Tuning an antibody against a TNase-like domain

The starting design was an antibody Fv, with a heavy chain (HC) and a light chain (LC), set against a TNase-like domain-containing protein from Alphaproteobacteria. All structures and effects on binding here were computed, and none has been tested experimentally. Residues are numbered sequentially along each chain, not by an antibody scheme.

Target sequence: MAALSCLATDGDTLRCGSERVRLVGIDAPEMPGHCASGRICVKGDPFASRDALSEAMRGKTLTIVRLGKDRYGRTIADVRADGKSLSCAQIKAGQAIYVKKWDNGQTVARQCGE

Starting design: VH: EVQLVQSGAEVKKPGESLNISCKASGYNFTSFYIAWVRQLPGKGLEWMGIILPGTSVTRYSPSFQGQVTISADKSISTAYLQWRSLKASDSAVYYCARNDNKSDYFELWGRGTLVTVSS VL: QSVLTQPPSVSGAPGQRVTISCAGSSSNIGALDYVYWYQQLPGTAPKLLIYGNNKRPSGVPDRFSGSKSGTSASLAITGLQAEDEADYYCQSIDLSNSFYYVFGTGTKVTVL

Here is the predicted structure of the unmutated complex.
């Protein structure tokens, strides 16, 4: 099996060759516009969030389990760097938040204890 | 109506400080990134950095990190590019430009500020 | 650090077609769906000319068109006119290390 090669485009999205990949179960800082009343908006630096994802992959072997597609045609996936979930890594670094609604099959919850 | 209005031309000496401005009007200032772009005489465009005024999140090009400060004042819808100590090599035109936080391009540009630094 | 390479100049007579190349890498143009183009008329600020490879803002004539293949992009101007004499810049994002915006080196179009 060939090693997966990806570039982070933002804190929860990768480009792996021609495939656009959305990391399962998380939302990164880059919420558009404004914060709706009664919601906790994802705060943070979207550049730092993206760079954290890039660093989590640096020098590591990536594996992917494809879980579905979103309405924009992106692959929803559990991507791991040397066996460790990138979704989990982003949550633990404070660079993304857990989103249960987007956690296909409770993949992130099982890996991170969410 | 929707526009970025930049401060006027500056003639400075090496070692002097400088703060140039970019005032936004006609749109929600806190919802769009403002970038600064340098153009050296007879040369191309160089991205210097970007700020989201609503959060003050700022990112610098590696070539400009530590060389300038980018900031914004939300109360007057104005972004700034600041030098502590100018060099003759800072002589250039400086543009501000806007993009939204989901696009990769710069849709609205100021007219530029000419900065001349000479002894 | 990364730069998109463009020819320094191209020229053509009125009515002719000219093309401007923009050479990048797998970490910028090759990693993204789109390349953007700007026109800078003499003494003025840059203006968005092409977004989404071949899409034009309102007011940009259809004789301007773009394309992208692999790690490179191209701007074509057909029916060249005197007012097209300007500098043209491609633009992308580089993803190899820290995220940043990159412009091309610029191409001066001369109308003969």
């Amino acid at each position: 099996m060939a090693a997966l090669s990806c570039l982070a485009t933002d804190g929860d999205t990768l480009r792996c060759g021609s495939e656009r990949v959305r990391l399962v179960g998380i939302d990164a800082p880059e919420m558009p516009g404004h914060c709706a009343s009664g919601r906790i908006c994802v705060k943070g630096d979207p550049f730092a969030s993206r760079d954290a994802l890039s660093e989590a992959m640096r020098g590591k072997t990536l594996t992917i389990v494809r879980l579905g597609k979103d309405r924009y045609g992106r692959t929803i996936a559990d991507v791991r760097a040397d066996g460790k979930s990138l979704s989990c890594a982003q949550i633990k670094a404070g660079q993304a938040i857990y989103v249960k609604k987007w956690d296909n099959g409770q993949t992130v919850a099982r890996q991170c204890g969410e | 109506e929707v526009q970025l209005v930049q401060s006027g031309a500056e003639v400075k000496k090496p070692g002097e400080s400088l703060n140039i401005s970019c005032k936004a009007s006609g749109y929600n200032f806190t919802s769009f990134y403002i970038a600064w772009v340098r153009q050296l005489p007879g040369k191309g465009l160089e991205w210097m950095g970007i700020i989201l005024p609503g959060t003050s999140v700022t990112r610098y090009s590696p070539s400009f990190q530590g060389q300038v400060t980018i900031s914004a004042d939300k109360s007057i819808s104005t972004a700034y590019l600041q030098w502590r100590s100018l060099k003759a090599s800072d002589s250039a035109v400086y543009y501000c430009a806007r993009n939204d936080n989901k696009s990769d391009y710069f849709e609205l540009w100021g007219r530029g500020t000419l900065v001349t630094v000479s002894s | 650090q990364s730069v998109l390479t463009q020819p320094p100049s191209v020229s053509g007579a009125p009515g002719q077609r000219v093309t401007i190349s923009c050479a990048g890498s797998s970490s910028n143009i090759g990693a993204l769906d789109y390349v953007y183009w700007y026109q800078q008329l003499p003494g003025t600020a840059p203006k968005l000319l092409i977004y989404g490879n071949n899409k034009r803002p309102s007011g940009v004539p259809d004789r301007f068109s773009g394309s992208k293949s692999g790690t490179s992009a191209s701007l074509a101007i057909t029916g060249l006119q005197a007012e097209d004499e300007a500098d043209y810049y491609c633009q992308s994002i580089d993803l190899s290390n820290s995220f940043y915006y990159v412009f091309g080196t610029g191409t001066k179009v001369t109308v003969l």

The antibody sat across a target helix. HC Y33, I50, V57 and R59 gathered around target F47, and HC R59 also formed a salt bridge with target D51. From CDR-L3, LC F99 lay against target F47 and R50, while LC L95 reached target L7 and T9 on a strand. LC D33 paired with target R15.

Round one combined HC D100S with LC N97G. The aspartate, in CDR-H3, had no steady target contact, while the asparagine hydrogen-bonded to target R58 and, through its backbone, to R50. The pair was computed to be favorable and became the running best. HC S100 grazed target P32 and G33, and LC G97 kept the backbone bond but lost the one to R58. That bond was apparently dispensable, though neither swap can be credited alone.

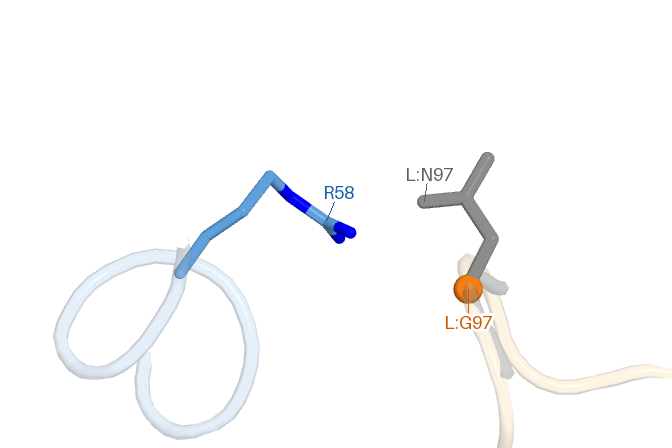
LC N97G beside target R58, with the old side chain in gray, the new one in orange and target residues in blue. These views use one predicted model apiece and draw its polar contacts as dashes; the description keeps to bonds found in a majority of the models.

Round two tried LC A31K, at a CDR-L1 alanine whose backbone hydrogen-bonded to target R15. By the model, this variant was far less likely to bind, and it was dropped. No reliable pose emerged, so there were no new contacts to inspect. A long, positive side chain may have been crowded here or repelled by the arginine.

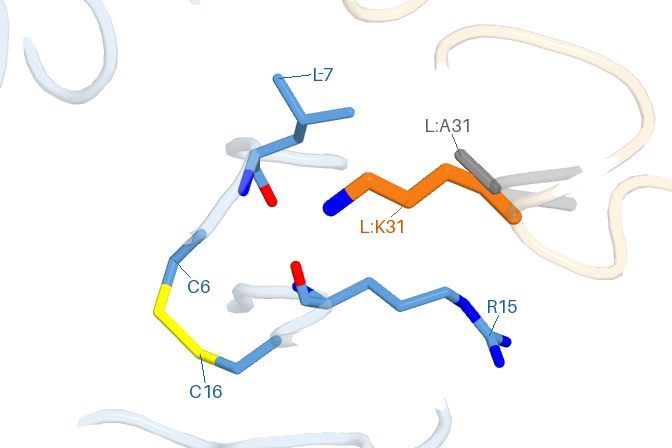
LC A31K laid onto the earlier design's pose, with target C6, L7, R15 and C16.

Round three paired HC S100G with HC S103I. Both serines only brushed target P32 and G33. The result was computed to be unfavorable, so the running best stood. HC I103 packed against target M31 and F47, and HC L52 reached P32, but HC G100 had no steady contact. HC D104 also lost its hydrogen bond to target H34, and LC F99 lost its packing on M31. The bulky isoleucine may have gained its contacts at its neighbors' expense, although the glycine could share the blame.

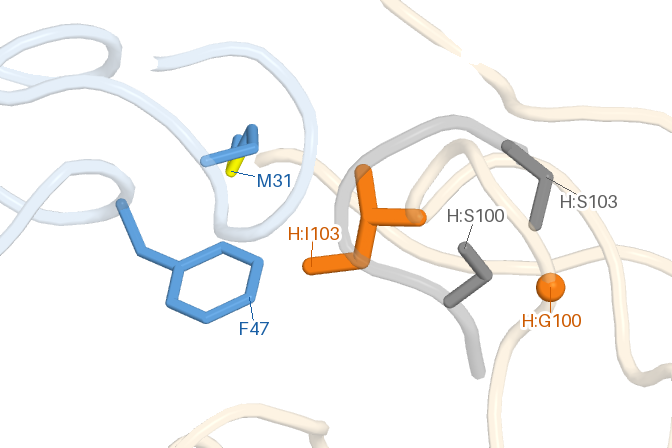
HC S103I and S100G near target M31 and F47, with the old binder laid onto the new pose.

Round four introduced HC N101D and HC S103D. The asparagine had lightly touched target G33 and H34, and the serine P32 and G33. Predicted binding was about the same, and neither swap was kept. HC D103 formed a salt bridge with target R20, while HC D101 just reached H34. The pose shifted, bringing HC Y33 and L52 against target M31 but breaking the hydrogen bonds from HC D104 to H34 and LC A31 to R15. Gains and losses seem to have canceled.

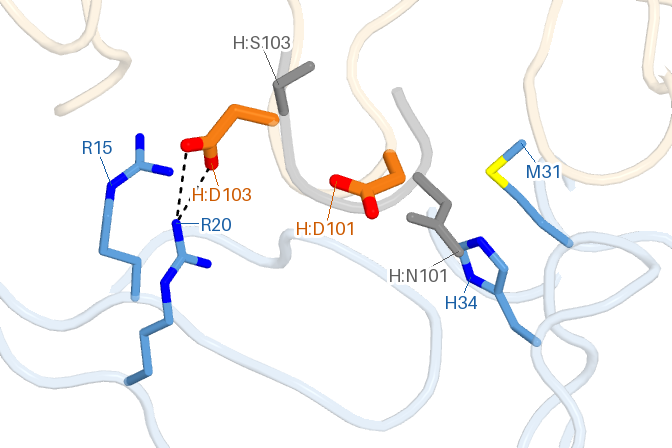
HC N101D and S103D with target R15, R20, M31 and H34, the old binder laid onto the new pose.

Round five made LC F99I and LC Y101E. The phenylalanine packed against target M31, F47 and R50, with a backbone hydrogen bond to D51, and the tyrosine skimmed P32. Together the swaps were computed to be strongly unfavorable and were discarded. The model could not settle on a pose. Losing the well-connected phenylalanine ring is a plausible cause, but so is putting a charge near a nonpolar patch.

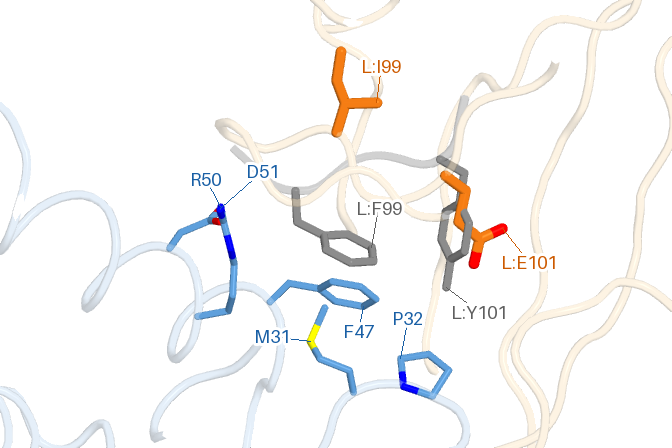
LC F99I and Y101E laid onto the earlier design's pose, with target M31, P32, F47, R50 and D51.

Round six tested LC S26G, at a serine in marginal contact with target L7. The model saw little difference, and the serine stayed. Glycine made the same faint contact, suggesting that this side chain contributed little.

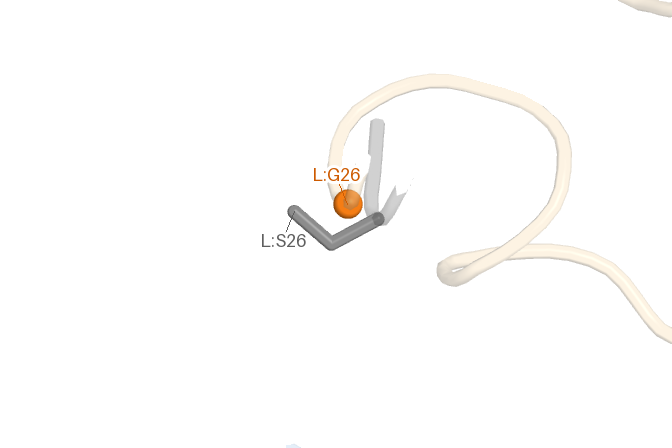
LC S26G, with no target residue close enough to be drawn.

Round seven was HC S103G alone, again replacing the serine that brushed target P32 and G33. This design was far more likely to bind, by the model, and took over as the running best. HC G103 made a backbone-to-backbone hydrogen bond with target G33, and HC I50 gained packing on P32. That came despite LC L95 losing its packing on target R50 and LC F99 its backbone bond to D51. Having no side chain probably let the loop approach or bend in a way that serine, isoleucine and aspartate did not.

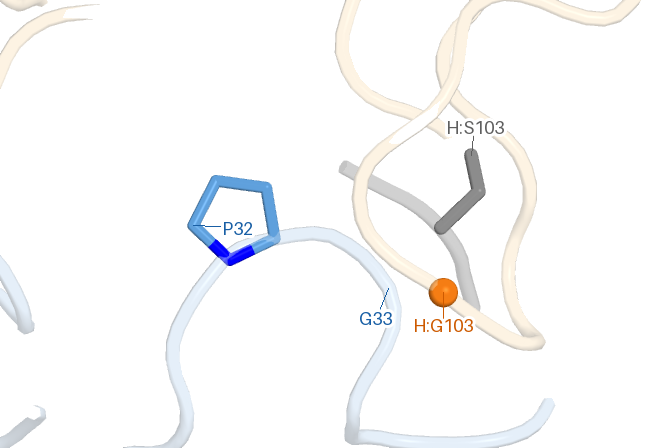
HC S103G next to target P32 and G33.

Round eight brought LC L32V and LC S98R. The leucine had only slight contact with target R15, as did the serine with R50 and D51. Computed to be favorable, both swaps joined the running best. LC V32 still only grazed R15, but LC R98 packed against target D51 and formed a salt bridge with it. LC L95 regained its packing on R50, and LC F99 its bond to D51. A positive charge beside the aspartate is the likelier explanation, although the arginine was not tested alone.

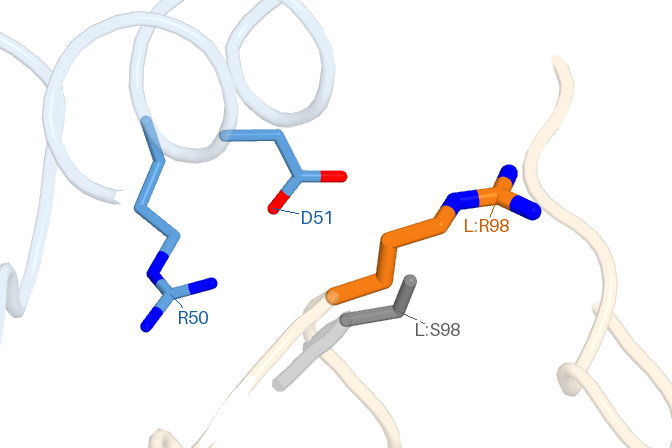
LC S98R alongside target R50 and D51.

Round nine tried LC I93V, at a CDR-L3 residue with no steady target contact. The computed effect was roughly neutral, so isoleucine remained. Valine made no steady contact either, and the loop apparently tolerated the smaller side chain.

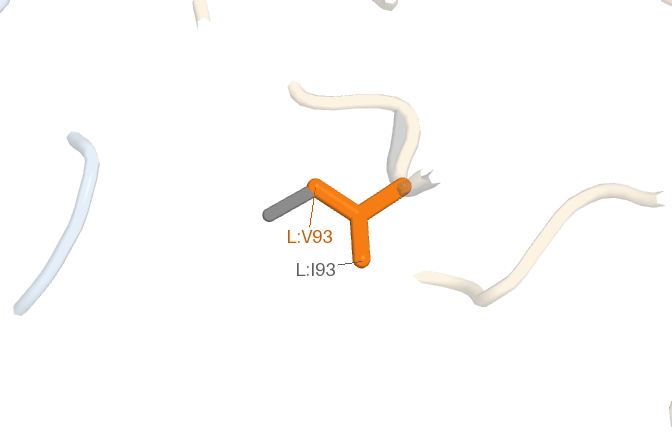
LC I93V, with no target residue near enough to be drawn.

Round ten combined HC V57I with HC K102N. The valine rested on target D45 and F47, and the lysine just touched G33. By the model, binding became far less likely, and the pair was set aside. HC I57 kept the valine's contacts. HC N102 packed against target H34 and bonded to it through its backbone, and LC F99 gained packing on R50. However, the backbone bond to target G33 passed from HC G103 to N101, and HC D104 lost its hold on H34. CDR-H3 seems to have rearranged into a poorer fit.

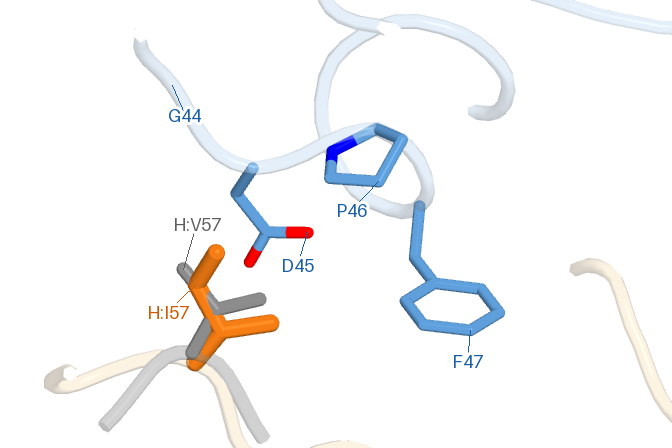
HC V57I with target G44, D45, P46 and F47.

Round eleven took HC V57I by itself, at the same valine on target D45 and F47. Predicted binding hardly moved, and valine was retained. Isoleucine added a contact with target P46 to no clear benefit. This pointed to HC K102N as the likely source of the previous round's loss.

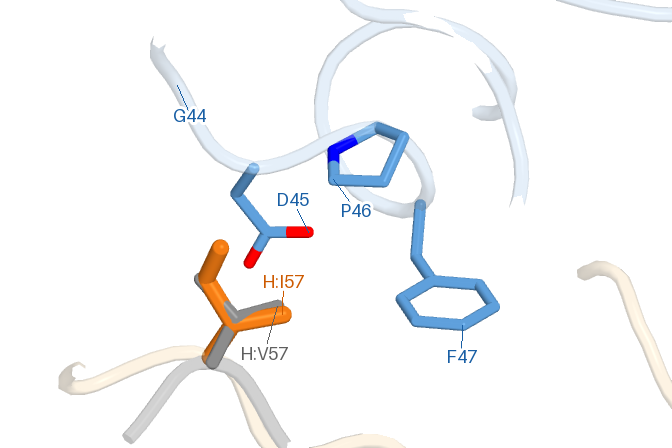
HC V57I on its own, near target G44, D45, P46 and F47.

Round twelve paired HC K102N with HC D104W. The lysine grazed target G33, while the aspartate packed against H34 and hydrogen-bonded to it. The combination was computed to be very unfavorable and was not carried forward. HC N102 only grazed G33. HC W104 spread over target M31, P32 and H34 and bonded to the P32 backbone, but made no hydrogen bond to H34. Both designs carrying HC K102N had now lost that bond and fared poorly, so the tryptophan's own effect stayed unclear.

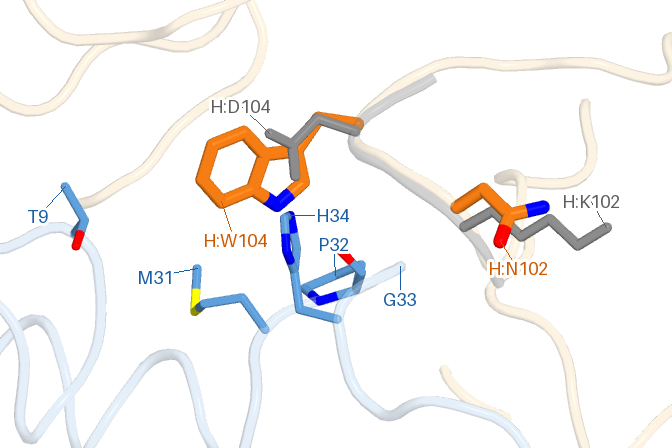
HC D104W and K102N with target T9, M31, P32, G33 and H34.

Round thirteen joined HC V57I to LC S96G. The valine lay on target D45 and F47, and the serine lightly touched L7, R50 and R58. The variant was about as likely to bind as the running best, by the model, and did not replace it. Isoleucine again reached P46, while glycine lost the faint contact with R58. Neither contact appeared to matter much.

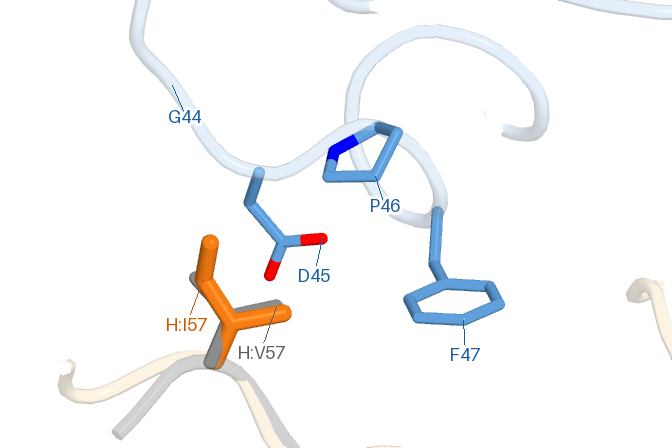
HC V57I against target G44, D45, P46 and F47.

Round fourteen made HC N28S, at a CDR-H1 asparagine without steady target contact. It was computed to make no real difference and was left out. Serine did not engage the target either, which probably explains the indifference.

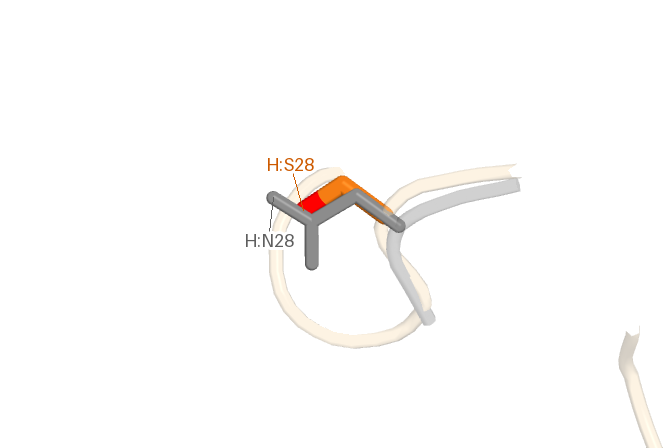
HC N28S, with no target residue within drawing range.

The best design overall was the one from round eight, carrying HC D100S and S103G with LC L32V, N97G and S98R. It had a confidently predicted interface and was far more likely to bind than the start, by the model.

Final design: VH: EVQLVQSGAEVKKPGESLNISCKASGYNFTSFYIAWVRQLPGKGLEWMGIILPGTSVTRYSPSFQGQVTISADKSISTAYLQWRSLKASDSAVYYCARNSNKGDYFELWGRGTLVTVSS VL: QSVLTQPPSVSGAPGQRVTISCAGSSSNIGAVDYVYWYQQLPGTAPKLLIYGNNKRPSGVPDRFSGSKSGTSASLAITGLQAEDEADYYCQSIDLSGRFYYVFGTGTKVTVL

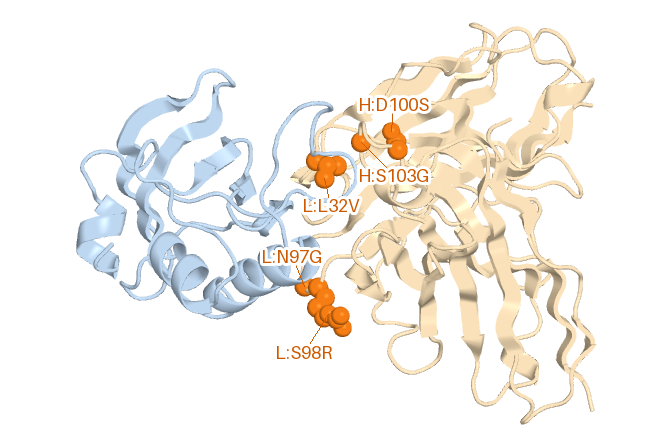
The whole final complex, with the target in pale blue, the binder in pale orange and side chains that differ from the start as orange spheres.

On this target, the predictions favor aromatic and aliphatic side chains around F47 and nearby M31 and P32, supplied by HC Y33, I50 and V57 and LC F99. They favor complementary charges, with arginines at HC 59 and LC 98 facing target D51 and an aspartate at LC 33 facing R15. A leucine at LC 95 covers target L7, T9 and R50, while CDR-L3 backbone bonds hold R50 and D51. At the target's G33–H34 loop, the clearest preference is glycine at HC 103, with HC D104 bonding to H34 beside it.

The predictions argue against lysine at LC 31, asparagine in place of HC K102, and replacing the LC F99 and Y101 rings together. Bulky swaps in CDR-H3 also appeared only in designs that fared worse. Extra contacts there brought no predicted gain when they came with the loss of the hydrogen bond between HC D104 and target H34.